User: How can a nanobody grip a helical surface where greasy side chains lie among charged ones? The target is the bacterial Killer protein.

Target sequence: MIKSLKHKGLEEFFNSGSTRGIQAAHANKLRMQLAALDTATVIEDMNIPGYRLHPLKGDRKGLWSITVNGNWRVTFEFTDGNVYIVNYEDYH

Starting nanobody: QLQLVESGGGLVQAGGSMRLSCAASGSIYISLMGWHRQAPGKQRELVAAIFNDEIIIDDSVKGRFTISRDNTKNTVYLQMNSLKVEDTAVYYCARLKILNMEAAYWGQGTQVTVSS

Expert: It has to cover nonpolar surface without stranding charges away from water. The structures and binding effects here are predictions, so experiments might disagree. Each mutant is compared with the reference, the best design so far. Numbering is sequential, not an antibody scheme.

User: In the nanobody's CDR3, Leu99 rests against target Ile48. What does L99E do?

Expert: Predicted binding is improved, making this the reference. The contacts don't explain why: Glu99 sits near the like-charged target Asp45, and binder Tyr105 loses a hydrogen bond to target Met1's backbone.

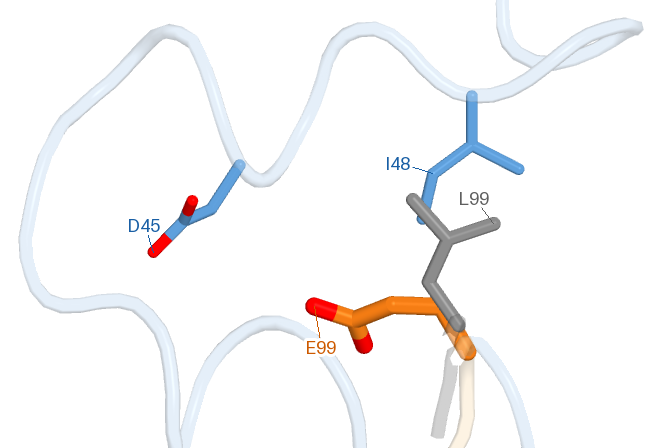
L99E near target Asp45 and Ile48, with the old side chain gray, the new one orange and target residues blue. The close-ups each come from a single predicted structure, whose polar contacts are dashed; the text goes by what most predictions agree on, which may be fewer bonds.

User: Binder Leu96 only grazes target Thr39. What about L96F?

Expert: It underperforms in silico. The ring also just grazes Thr39, apparently adding bulk without useful contact.

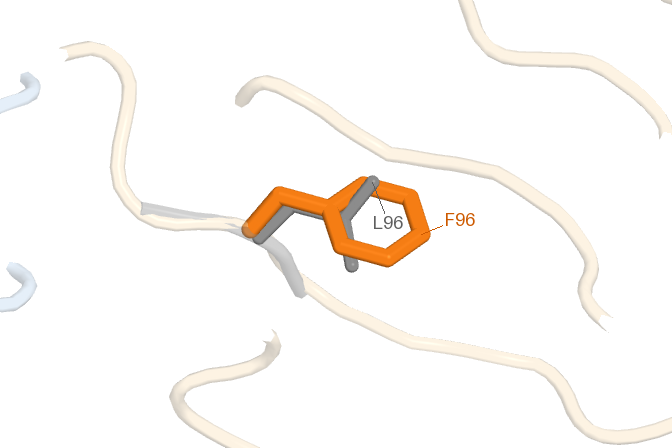
L96F, with no target residue close enough to draw.

User: Binder Ile98 lies against target Met32 and Ala36. How does I98V fare?

Expert: It is predicted to be helpful and is kept. Valine retains both contacts and adds target Ala35, so the shorter side chain may sit more snugly on the helix.

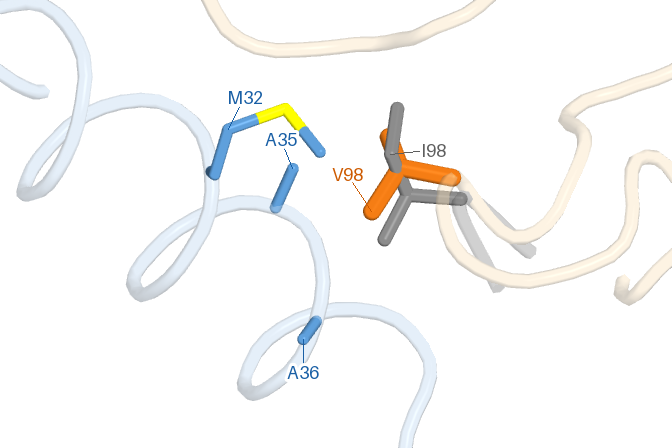
I98V with target Met32, Ala35 and Ala36.

User: Binder Tyr105 still touches target Met1. And Y105V?

Expert: Predicted binding is sharply reduced. Valine makes no lasting target contact, probably lacking the ring's reach.

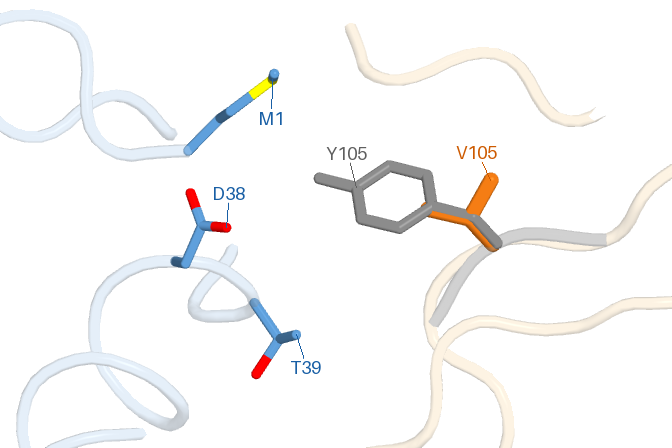
Y105V with target Met1, Asp38 and Thr39.

User: In CDR2, Phe51 covers target Arg31, Met32 and Ala35. What happens with F51L?

Expert: The mutant underperforms badly in silico. No reliable bound arrangement emerges, which suggests that leucine cannot replace the broad, flat ring.

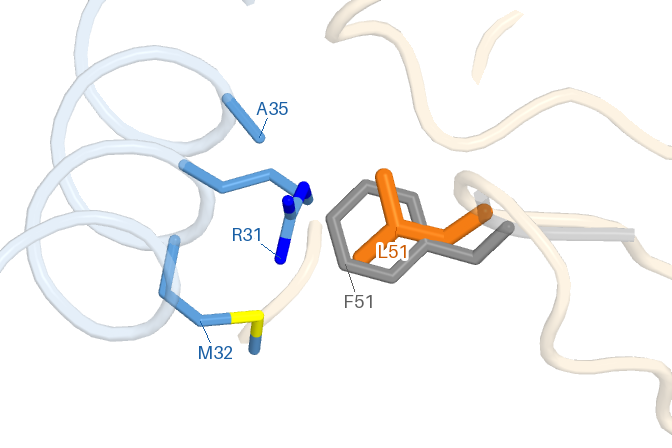
F51L with target Arg31, Met32 and Ala35.

User: Binder Asp53 has no stable contact, while binder Arg95 touches target Thr39 and forms a salt bridge with target Asp38. What about D53T with R95L?

Expert: Together they outperform the reference in silico, and both carry forward. Thr53 makes no stable contact either, Leu95 keeps Thr39 without the salt bridge, and binder Tyr29 gains target Asn15. Nonpolar packing may suit position 95, but neither edit can be credited alone.

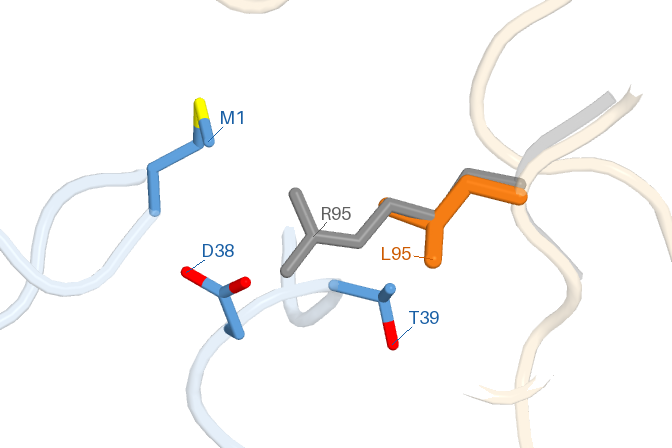
R95L with target Met1, Asp38 and Thr39.

User: In CDR1, Ser27 touches target Asn15 and hydrogen-bonds to its backbone. What does S27M do?

Expert: It is predicted to be very harmful. Methionine still touches Asn15 but loses the hydrogen bond, which may anchor the loop. Binder Tyr29 and Ile30 also lose target Asn15 and Leu34, respectively.

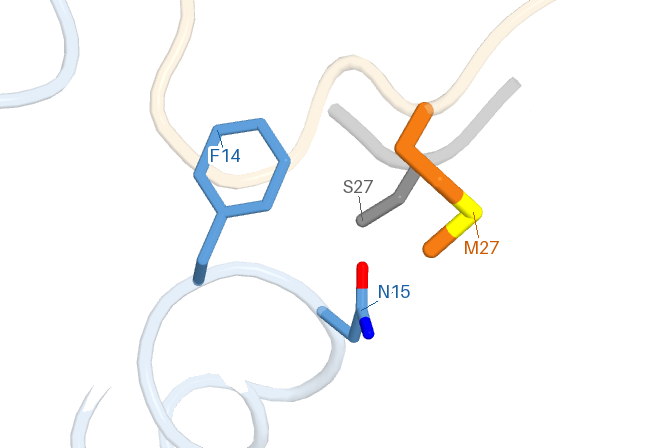
S27M with target Phe14 and Asn15.

User: Binder Lys97 brushes target Thr39 and Asp45. How about K97Q?

Expert: Predicted binding is greatly reduced. Glutamine brushes only Thr39, and binder Val98 loses target Met32 and Ala35, although binder Tyr29 gains a hydrogen bond to target Arg31. Lysine's attraction to Asp45 may help position CDR3.

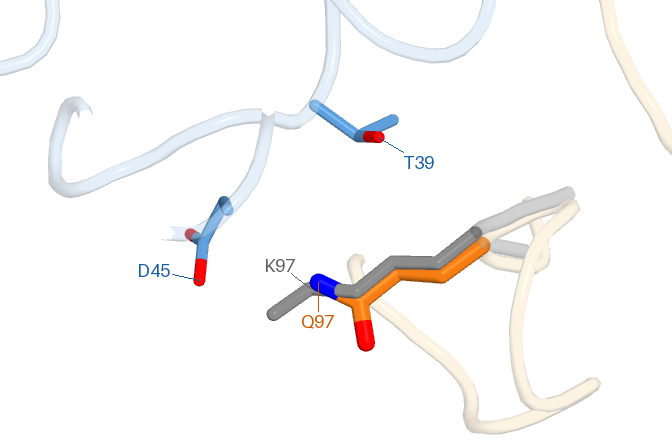
K97Q with target Thr39 and Asp45.

User: Binder Ile30 nestles among target Phe14, Arg31, Leu34 and Ala35. What follows from I30Y?

Expert: This edit is predicted to be severely harmful. The nanobody cannot be placed with confidence, perhaps because tyrosine is too large for that space.

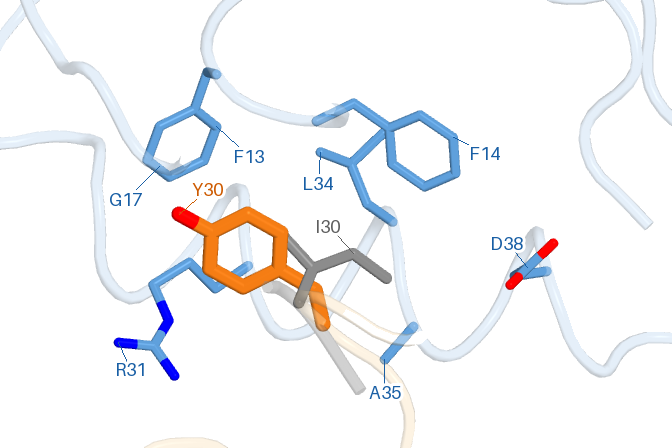
I30Y with target residues including Phe14, Arg31, Leu34 and Ala35.

User: And I30L, starting from those same contacts?

Expert: In silico, it underperforms by a wide margin. Leucine trades target Ala35 for target Phe13. It matches isoleucine in size, so its different branching is the likely problem.

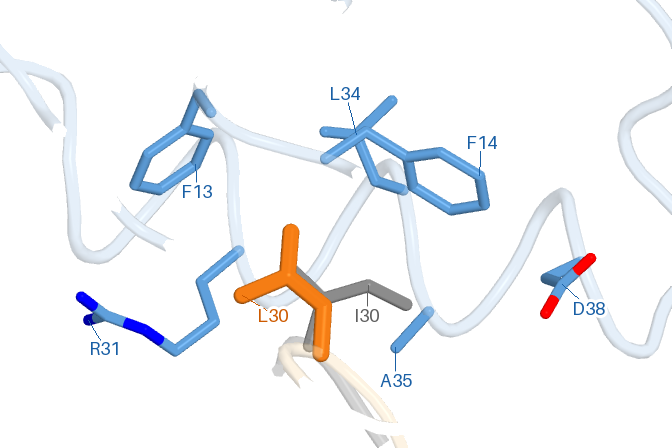
I30L with target residues including Phe13, Phe14, Arg31 and Leu34.

User: What about I30V in that spot?

Expert: Predicted binding is improved, and Val30 joins the reference. It keeps target Phe14, Arg31 and Leu34 but gives up Ala35, while binder Ser27 gains a hydrogen bond to Phe14's backbone. Valine branches at the beta carbon, as isoleucine does, and its smaller size may let the loop settle.

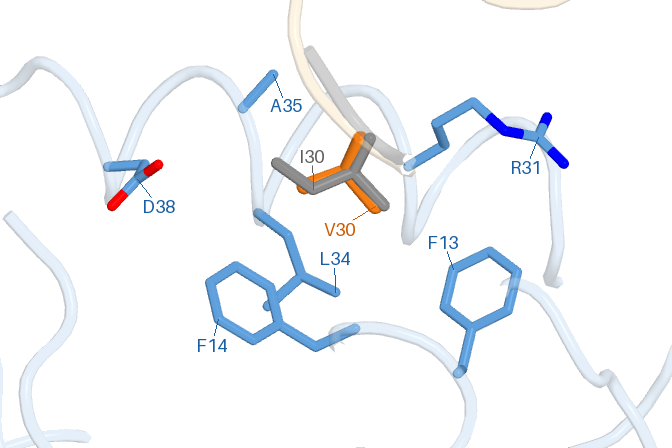
I30V with target residues including Phe14, Arg31, Leu34 and Ala35.

User: Binder Glu99 lightly touches target Ala36 and Asp45. What does E99K do?

Expert: It strongly underperforms in silico. Yet lysine meets target Asp45 and Ile48 and hydrogen-bonds to target Glu44's backbone, while binder Lys97 bonds to target Thr41. These favorable-looking contacts leave the result unexplained.

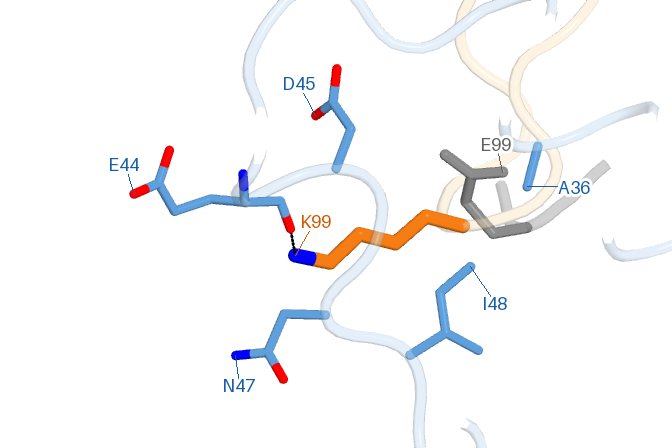
E99K with target residues including Glu44, Asp45 and Ile48.

User: Binder Asn52 leans on target Arg31. How does N52F fare?

Expert: It is predicted to be harmful. Phenylalanine finds no partner beyond Arg31, while binder Tyr29 trades target Asn15 for target Phe13 and a hydrogen bond to Arg31. The added bulk may disturb CDR1.

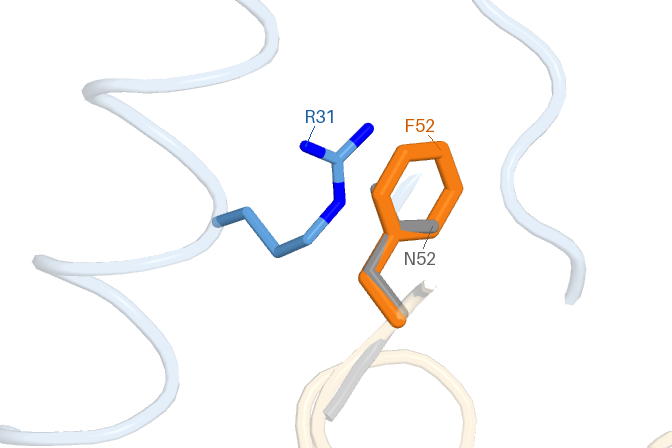
N52F with target Arg31.

User: Binder Tyr29 lies along target Asn15, Ser16 and Gly17. What if Y29F comes with N52D, beside target Arg31?

Expert: Predicted binding is reduced. Phe29 keeps those contacts, and Asp52 adds a salt bridge to Arg31. Losing the hydroxyl could matter, but this mutant cannot separate the edits.

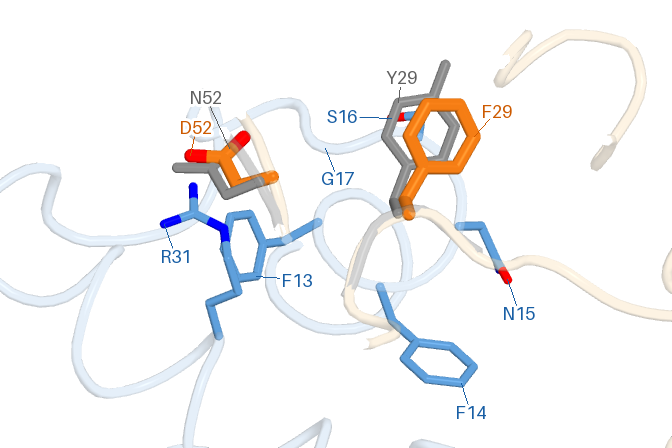
Y29F and N52D with target residues including Asn15, Ser16, Gly17 and Arg31.

User: Ile57 in CDR2 has no consistent target contact. What about I57Y?

Expert: The mutant underperforms heavily in silico. Tyrosine has no consistent contact either, so the interface offers no explanation.

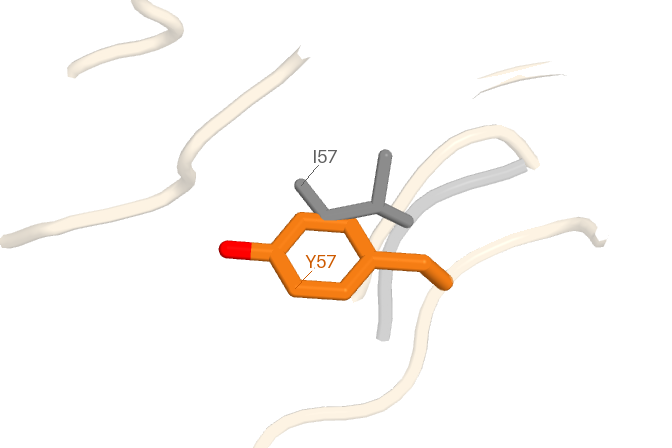
I57Y, with no target residue near enough to show.

User: What does N52D do alone, where asparagine touches target Arg31?

Expert: Predicted binding is essentially unchanged, and the reference keeps Asn52. The salt bridge forms, perhaps only repaying the cost of pulling water off the charges. This points to Y29F, alone or in combination, as the liability in the earlier pair.

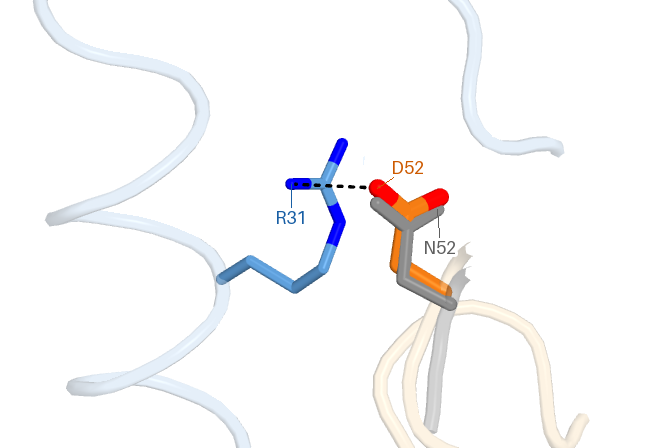
N52D with target Arg31.

User: Binder Ser31 lacks a stable contact, and binder Val98 touches target Met32, Ala35 and Ala36. How about S31T with V98I?

Expert: The pair is predicted to be very harmful, and no dependable complex emerges. Each edit adds a carbon, so crowding is plausible. Isoleucine fares less well than valine at 98 in the earlier comparison, but the blame here cannot be divided.

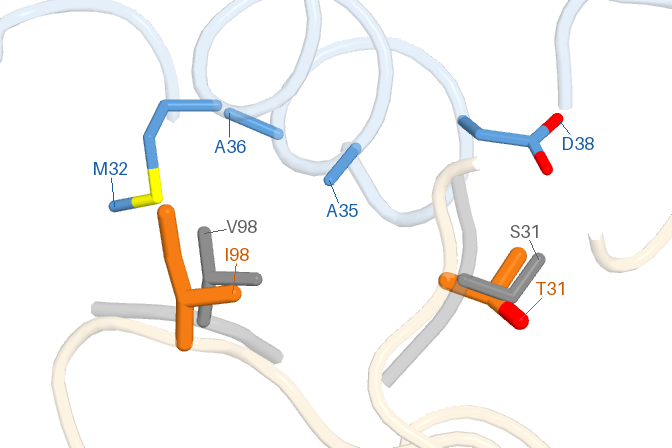
V98I and S31T laid onto the earlier design's pose, with target Met32, Ala35, Ala36 and Asp38.

User: Binder Ser27 now hydrogen-bonds to target Phe14's backbone. And S27N?

Expert: It is predicted to be harmless, with no clear gain, so serine stays. Asparagine touches and hydrogen-bonds to target Asn15, probably replacing one polar anchor with another.

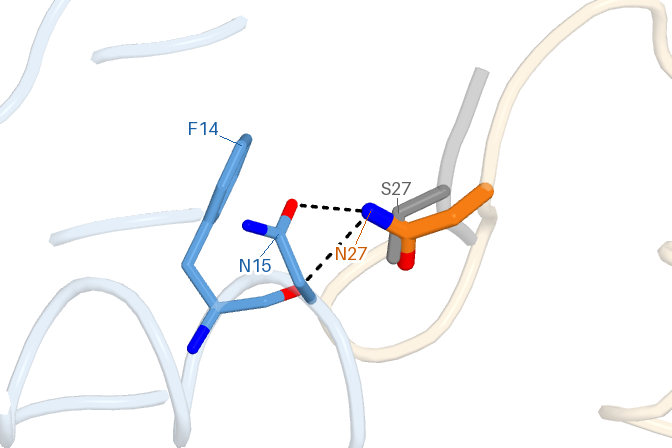
S27N with target Phe14 and Asn15.

User: Binder Ala104 sits against target Thr39. What does A104D do?

Expert: Predicted binding is steeply reduced, and the nanobody's placement becomes uncertain. A larger, charged group may be hard to bury there, especially with target Asp38 nearby.

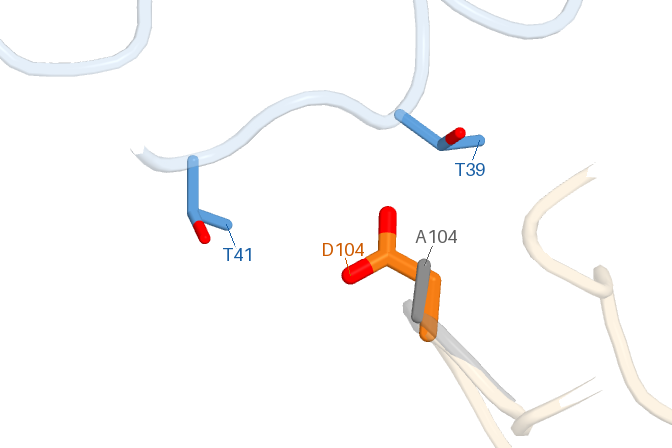
A104D with target Thr39 and Thr41.

User: Which design is best overall?

Expert: The one carrying I30V, D53T, R95L, I98V and L99E. It far outperforms the start in silico, with a confidently modelled interface.

Final nanobody: QLQLVESGGGLVQAGGSMRLSCAASGSIYVSLMGWHRQAPGKQRELVAAIFNTEIIIDDSVKGRFTISRDNTKNTVYLQMNSLKVEDTAVYYCALLKVENMEAAYWGQGTQVTVSS

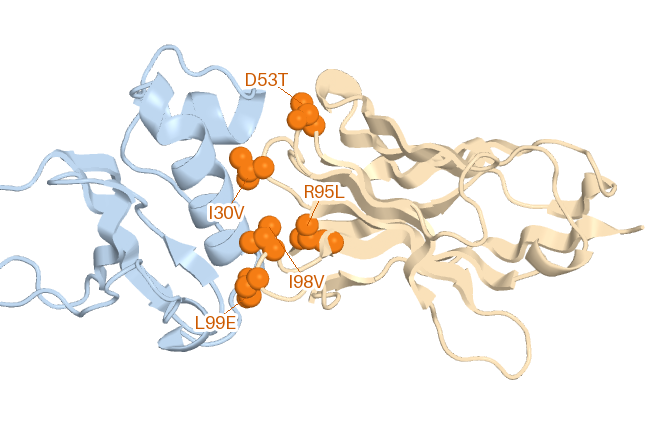
The whole final complex, with the target pale blue, the binder pale orange and side chains that differ from the start as orange spheres.

User: What does this target want from a binder?

Expert: The predictions favor closely fitted nonpolar side chains over target Phe14 and the helix from Arg31 to Thr39. On the binder, that means small, beta-branched valines at 30 and 98, an aromatic ring at 51 and a small alanine at 104. Leu95 fits too, though its evidence is shared with Thr53.

Around that core, they favor a small hydrogen-bonding side chain at binder position 27, Tyr29 along target Asn15 to Gly17, and binder Tyr105 reaching target Met1. Lysine is preferred at 97 and glutamate at 99, despite their slight contacts.

They argue against extra bulk at binder positions 30, 52, 57 and 96, leucine at 30 or 51, and an acid at 104. An added salt bridge or hydrogen bond does not by itself ensure better predicted binding.